The target was a cold-shock protein from Streptomyces lydicus.

Target sequence: MIMRVRAMPTGTVKWYEAGRGVGVITQDGTETDAMAFRSAIQGNRERGLLQGERVLFNITQDAAGIRADNIYRLGQL

Starting minibinder sequence: MSEKEAFDRLEELWDRAKNLVAPALPEDRREGVEKFFESGKEAIRAIRAGEEAEKRLRELKKALRKNAKEFGAVSPEAAAVIREMYRIAKGLR

Co-folded model of the target and the binder:
Amino acid sequence: MIMRVRAMPTGTVKWYEAGRGVGVITQDGTETDAMAFRSAIQGNRERGLLQGERVLFNITQDAAGIRADNIYRLGQL
Amino acid sequence: MSEKEAFDRLEELWDRAKNLVAPALPEDRREGVEKFFESGKEAIRAIRAGEEAEKRLRELKKALRKNAKEFGAVSPEAAAVIREMYRIAKGLR
């Protein structure tokens, strides 16, 4: 899919609890913390995320809080 | 249940869910979770105040269904609390 107007934010995984499927990503520039749920991780979801890992994601603010969706790992090789 | 009682209950239950989820995590990992819950509490208060209430209520109900699933692995008890919030929110129409 070709990105049209907005690039997806990048950020860094502040922490992730693999056994519980929850973590926090800090968005570059804004320093906004967003909840990261296992269900939003693209690719190998069971591995989860690693602290310090660079990610591309959508930031969503809805009625329940700020979350990261469509999480792609950038530092993964 | 009156509208006032429903909103009082929603705020109480959201705080209860926070207090079930946050302690399930190491202390140094609670801040981001607590900020998430504070944002949701502000959203409930905005609905209560009538700020775009129909739209925000629809969005809240959608978010609560998602949160109940998402927090289940952290705390099954929190998931149950959030499902009860969903039932209450449905009744506000």

All the structures and binding outcomes here were computed by a structure prediction model, and none was measured in an experiment.

## Round 1: R29E, E54K and K66G

We begin with three replacements in the binder, R29E, E54K and K66G, which together gave a large predicted loss. The model could no longer place the binder reliably. R29 had rested against the target's W15 and formed a salt bridge with its E17, so a glutamate there may have turned attraction into repulsion. But glycine at 66 could also have weakened the third helix, and we cannot separate the causes. The starting design remained the running best.

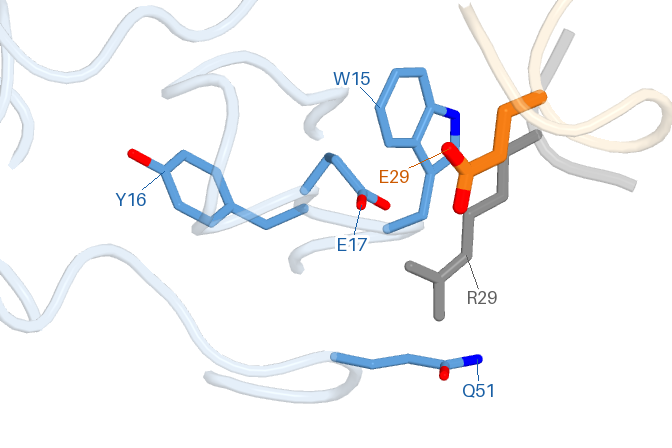
Binder replacement R29E near the target's W15 and E17, with the old side chain in gray, the new one in orange and target residues in blue. Dashes in these pictures mark polar contacts in a single prediction; the text counts only contacts that most of the models share.

## Round 2: K66F

With K66F alone, computed binding stayed about level. The lysine had sat close to the target's R67, positive beside positive, whereas phenylalanine lay against that arginine and the target's F37. However, the binder's E70 lost its salt bridge to R67, so the changes may have cancelled. The replacement was not kept.

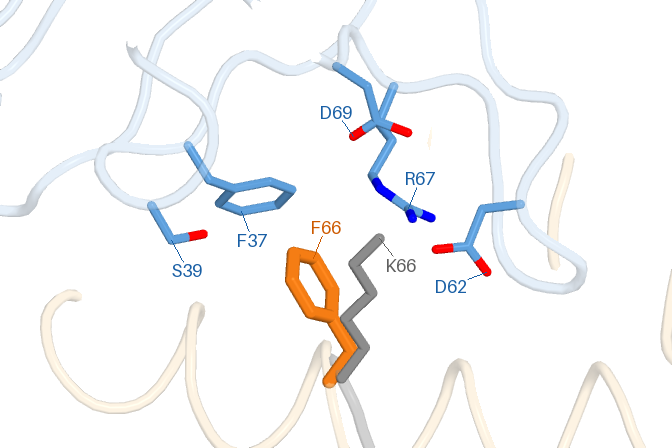
Binder replacement K66F beside the target's F37 and R67.

## Round 3: A24T

A24T, in the first helix, made little difference by the score. Alanine had only grazed the target's R20, and threonine made a hydrogen bond to it. A bond to a flexible loop arginine may be worth little, since water can serve both partners. Alanine stayed.

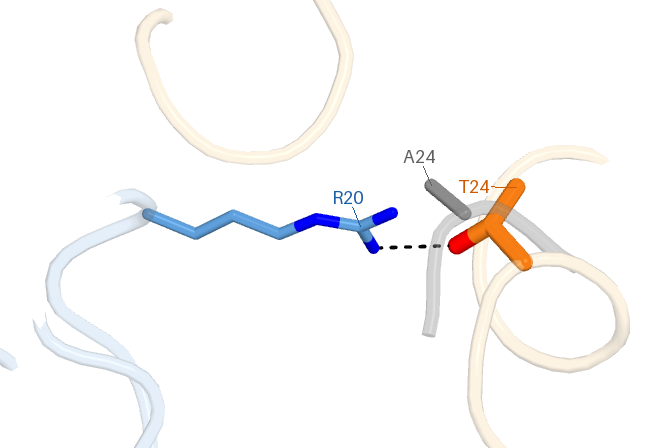
Binder replacement A24T next to the target's R20.

## Round 4: F36L

F36L sent computed binding sharply down. From the second helix, the phenylalanine had covered the target's M35, A64, G65 and I66, and with leucine no trustworthy complex emerged. Leucine is hydrophobic too, which suggests that this patch needed the breadth and flat shape of a ring. F36 was retained.

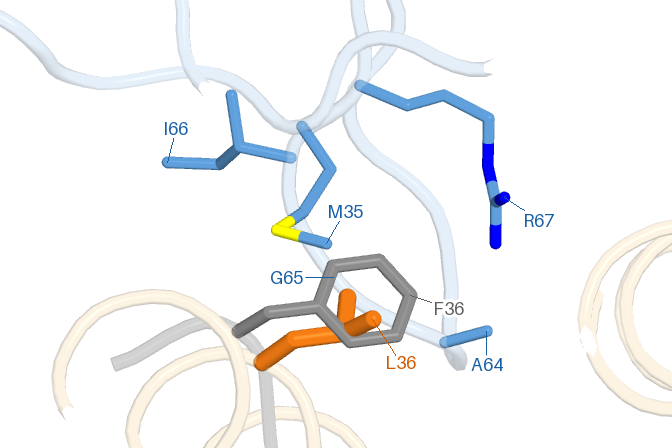
Binder replacement F36L facing the target's M35, A64, G65 and I66.

## Round 5: A43S

Further along that helix, A43S produced a predicted gain. Serine preserved alanine's contact with the target's A63 and added a hydrogen bond to that residue's backbone. Nearby, the binder's G40 gained a backbone-to-backbone hydrogen bond with the target's A64. A small hydroxyl group plausibly suited this loop because it could reach the main chain without crowding it. This design became the running best.

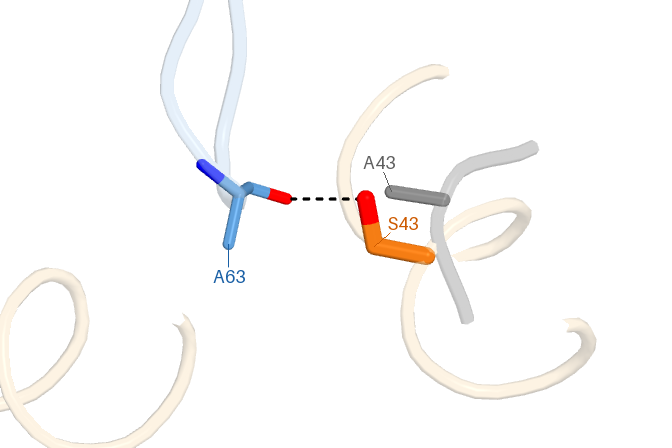
Binder replacement A43S against the target's A63.

## Round 6: S39G, E70Y and A73M

The combination of S39G, E70Y and A73M was inferior by the score. Tyrosine at 70 gave up the salt bridge to the target's R67, although it touched F37 and R67 and hydrogen-bonded to D69. Methionine at 73 met the target's R38 instead of R20, and the binder's A24 and V74 also lost contacts with R20. Glycine at 39 brushed less of the target than serine had. A looser hold on R20 may have mattered, but no single replacement could be blamed, and all were dropped.

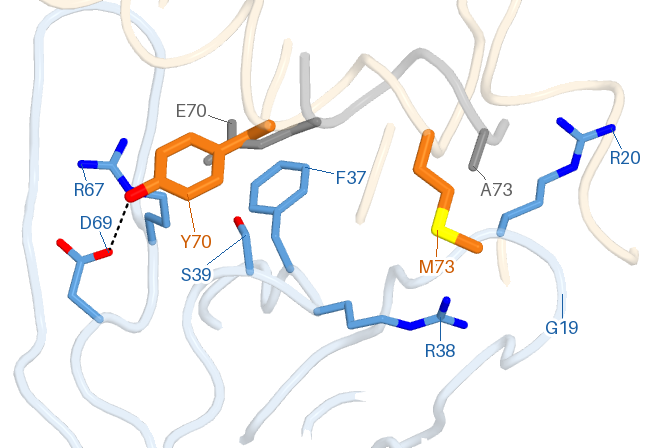
Binder replacements E70Y and A73M among the target's R20, F37, R38, R67 and D69.

## Round 7: K35F, F36Y and R48A

Next came K35F, F36Y and R48A, with essentially no predicted change. Tyrosine at 36 held the same patch as phenylalanine and also reached the target's F37 and I66, consistent with a preference for a ring. Binder positions 35 and 48 had no lasting contact with the target before or after. The running best stood.

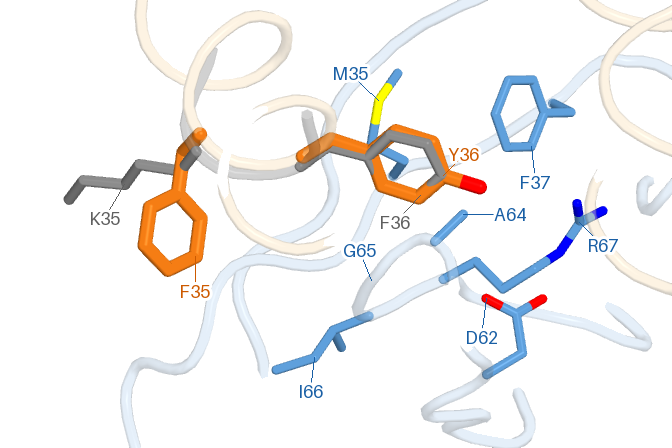
Binder replacements F36Y and K35F, shown with the target's M35, F37, A64, G65 and I66.

## Round 8: R29Y, G40Q and F71W

R29Y, G40Q and F71W were together computed to be highly unfavorable. The binder's position became uncertain, so we have only the old contacts to reason from. R29 had paired with the target's E17, G40 had bonded backbone to backbone with its A64, and F71 had leaned on its F37. Glutamine may not have fitted where the two main chains came so close, but either of the other changes could have been responsible. None was kept.

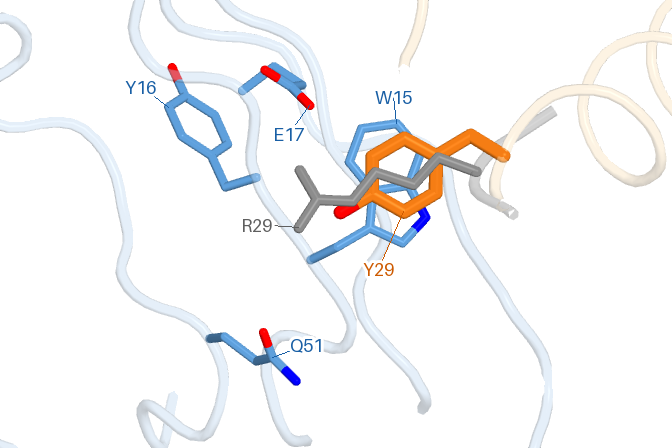
Binder replacement R29Y near the target's W15 and E17, with the variant laid onto the earlier design's pose.

## Round 9: P23K, K35F and N67T

Computed binding went up with P23K, K35F and N67T. This time phenylalanine at 35 settled against the target's V24, D33, A34 and M35, a stretch of strand surface that lysine had left unused. Threonine at 67 hydrogen-bonded to the target's R67, which asparagine had only skimmed, while position 23 stayed clear of the target.

Covering that surface with a ring is an appealing explanation. Yet K35F had made no stable contact in round 7, so its role seemed to depend on the accompanying changes. All three replacements entered the running best.

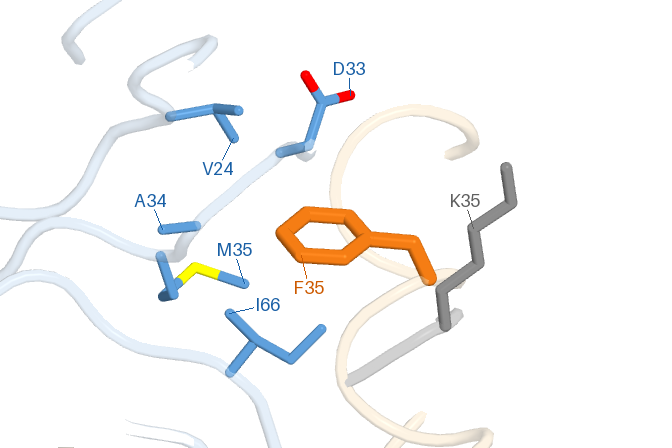
Binder replacement K35F over the target's V24, D33, A34 and M35.

## Round 10: F36V

F36V brought a large predicted loss. Phenylalanine had spanned the target's M35, A64, G65, I66 and R67, but valine reached only M35. The neighboring binder residue F35 also came away from the target's V24 and D33. As with leucine, a smaller aliphatic side chain apparently could not stand in for the ring, and the replacement was discarded.

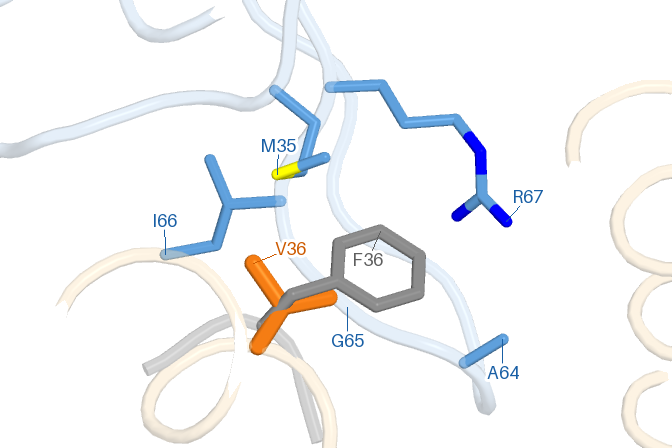
Binder replacement F36V opposite the target's M35, A64, G65, I66 and R67.

## Round 11: W14N

In the first helix, W14N was computed to be unfavorable. Tryptophan had touched the target's A64, and the shorter, polar asparagine made no regular contact. Farther off, the binder's L25 and P26 left the target's E17, while its E31 gained a salt bridge with the target's K14. Such distant changes suggest that tryptophan helped set how the binder sat. W14 stayed.

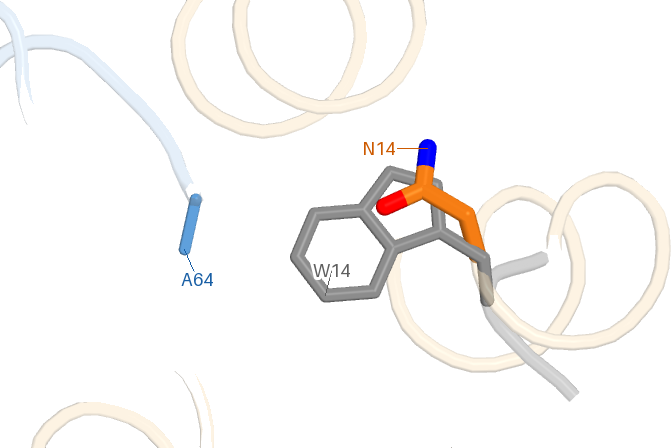
Binder replacement W14N near the target's A64.

## Round 12: F35D, F36Y and E70P

The design carrying F35D, F36Y and E70P was far inferior by the score. Aspartate at 35 lost all the contacts of the ring and put a negative charge where phenylalanine had met the target's D33. Proline at 70 gave up the salt bridge with the target's R67 and may have distorted the helix. Tyrosine at 36 kept most of its patch and had been tolerated in round 7, making the other two likelier causes. The set was rejected.

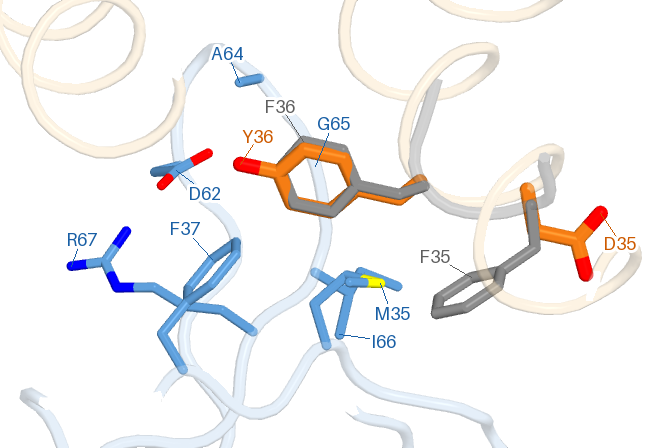
Binder replacements F36Y and F35D, shown with the target's M35, A64, G65, I66 and R67.

## Round 13: L25I, F35W and F36Y

With L25I, F35W and F36Y, computed binding fell steeply. Tryptophan at 35 merely brushed the target's D33, perhaps being too bulky to sit where phenylalanine had. Isoleucine at 25, in a binder loop, touched the target's W15 instead of E17 and R20, and tyrosine at 36 again lacked the contact with R67. Any of these could have contributed, and none was carried forward.

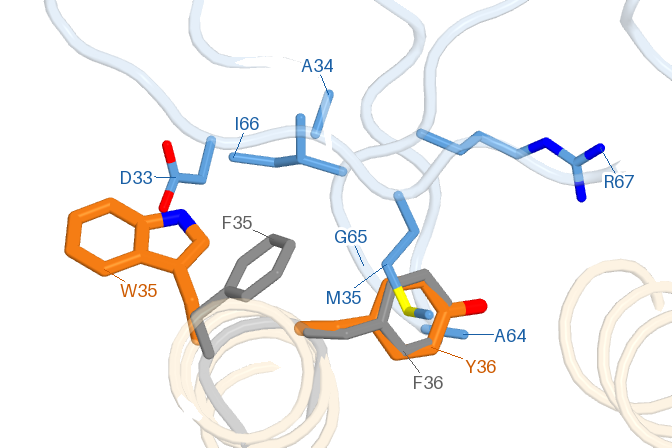
Binder replacements F36Y and F35W beside the target's D33, A34, M35 and I66.

## Round 14: A22L and R29W

The pair A22L and R29W was superior by the score. Tryptophan at 29 gave up arginine's salt bridge with the target's E17, but kept the contact with W15 and spread across V22, G23 and V24. The binder's F35 also picked up the target's T32 and I66.

A broad ring suits such a nonpolar strand surface, and glycine leaves it room to lie close. Position 22 made no lasting contact, so tryptophan was the likelier contributor, though it was not tried alone. Tyrosine at 29 had been part of a large predicted loss, but in different company. Both replacements joined the running best.

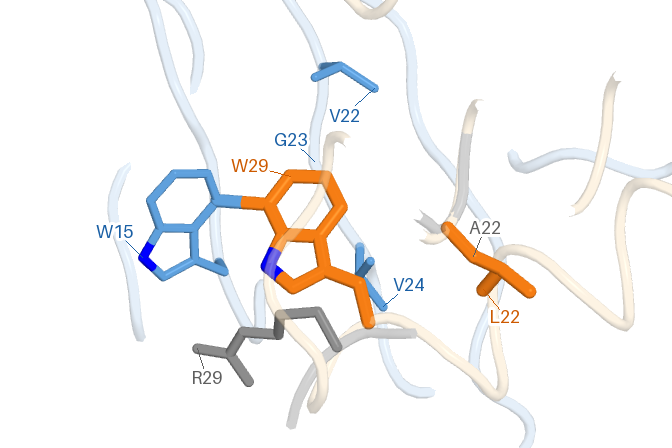
Binder replacements R29W and A22L, shown with the target's W15, V22, G23 and V24 and with the old binder laid onto the new pose.

## Round 15: W14F and L60M

W14F with L60M caused a large predicted loss. Phenylalanine at 14 still touched the target's A64, and methionine at 60 kept leucine's contact with the target's A63 and added A64, so the local contacts did not explain the result. Elsewhere, the binder's F36 lost a backbone hydrogen bond to the target's I66, and its S39 lost one to Q61. The second helix may have shifted. The running best was unchanged.

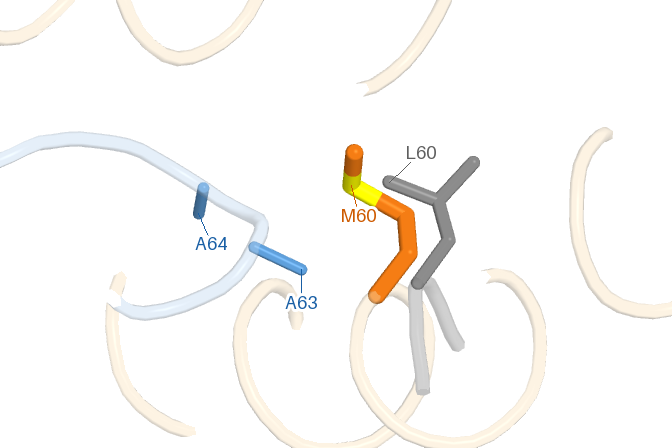
Binder replacement L60M against the target's A63 and A64.

## Round 16: E42G and E70L

E42G and E70L were computed to be roughly neutral. Glutamate at 42 had been only in marginal contact with the target's Q61, and glycine had none. Leucine at 70 traded the salt bridge for nonpolar contact with the target's R67 while staying on F37. The salt bridge thus appeared dispensable here, but the pair was not adopted.

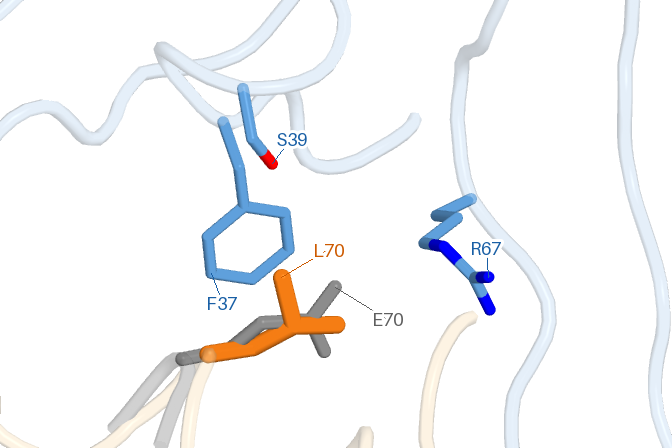
Binder replacement E70L between the target's F37 and R67.

## Round 17: V33F, E70Q and F71L

Computed binding dropped a long way with V33F, E70Q and F71L, and the model found no dependable arrangement for the complex. V33 and F71 had both touched the target's M35, with F71 also meeting F37. Enlarging one and shrinking the other may have spoiled that fit. Losing the charge at 70 seemed a weaker explanation, given round 16. All three were set aside.

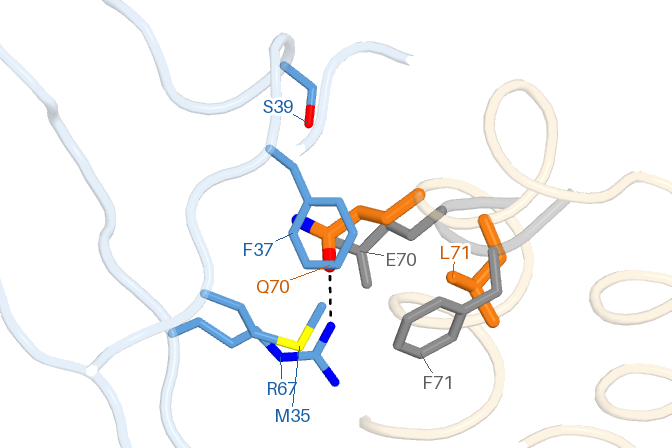
Binder replacements E70Q and F71L near the target's M35, F37 and R67.

## Round 18: A63T and A73N

A63T and A73N, both in the binder's third helix, were computed to be strongly unfavorable. Alanine at 63 had nestled against the target's D62, A63 and A64, and threonine lost the middle contact. Asparagine at 73 still touched the target's R20. The binder's F36 lost its contact with the target's F37 and its backbone bond to I66. A branched side chain may have crowded the loop, though both new residues also favor helices less than alanine does. Neither was kept.

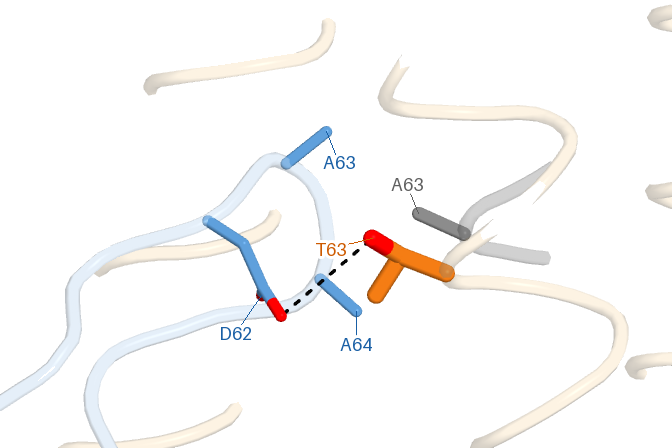
Binder replacement A63T against the target's D62, A63 and A64.

## What the target asked of a binder

The best design overall came from round 14 and carried A22L, P23K, R29W, K35F, A43S and N67T. It was far superior to the start by the score, and its interface was predicted with confidence.

Final sequence: MSEKEAFDRLEELWDRAKNLVLKALPEDWREGVEFFFESGKESIRAIRAGEEAEKRLRELKKALRKTAKEFGAVSPEAAAVIREMYRIAKGLR

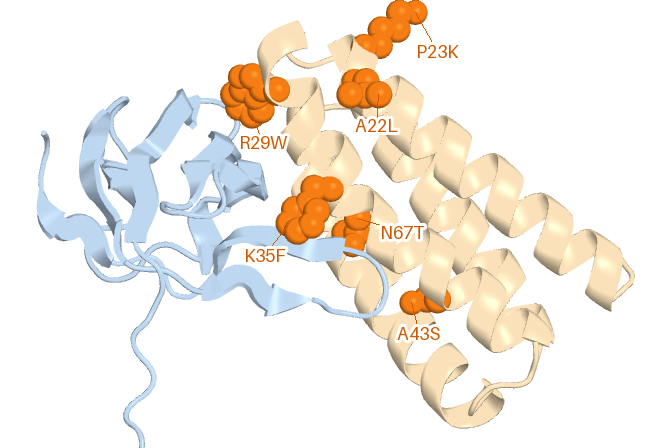
The whole final complex, with the target in pale blue, the binder in pale orange and the side chains that differ from the start as orange spheres.

The predictions favored aromatic side chains across the target's strands. The firmest case was the binder's F36, over the target's M35, F37, G65 and R67. With less direct evidence, they favored tryptophan at 29 over the target's W15, V22, G23 and V24, and phenylalanine at 35 against its T32, A34, I59 and I66. The binder's V33 and F71 completed the nonpolar cover of the target's M35.

Around the target's loop from D62 to A64, the predictions favored small residues and hydrogen bonds to the backbone. The binder's S43 was the one gain isolated by a single replacement, and S39, G40 and A63 lay close to the same loop, with W14 and L60 supplying larger nonpolar contacts. Charge pairing seemed less decisive, since the salt bridge from 29 was lost in a predicted gain and the one from 70 could go with little change.

Above all, the predictions argued against leucine or valine at binder position 36 and asparagine at 14. More tentatively, because these came in combinations, they argued against aspartate or tryptophan at 35, proline at 70, loss of the ring at 71, and added bulk at 33, 40 or 63.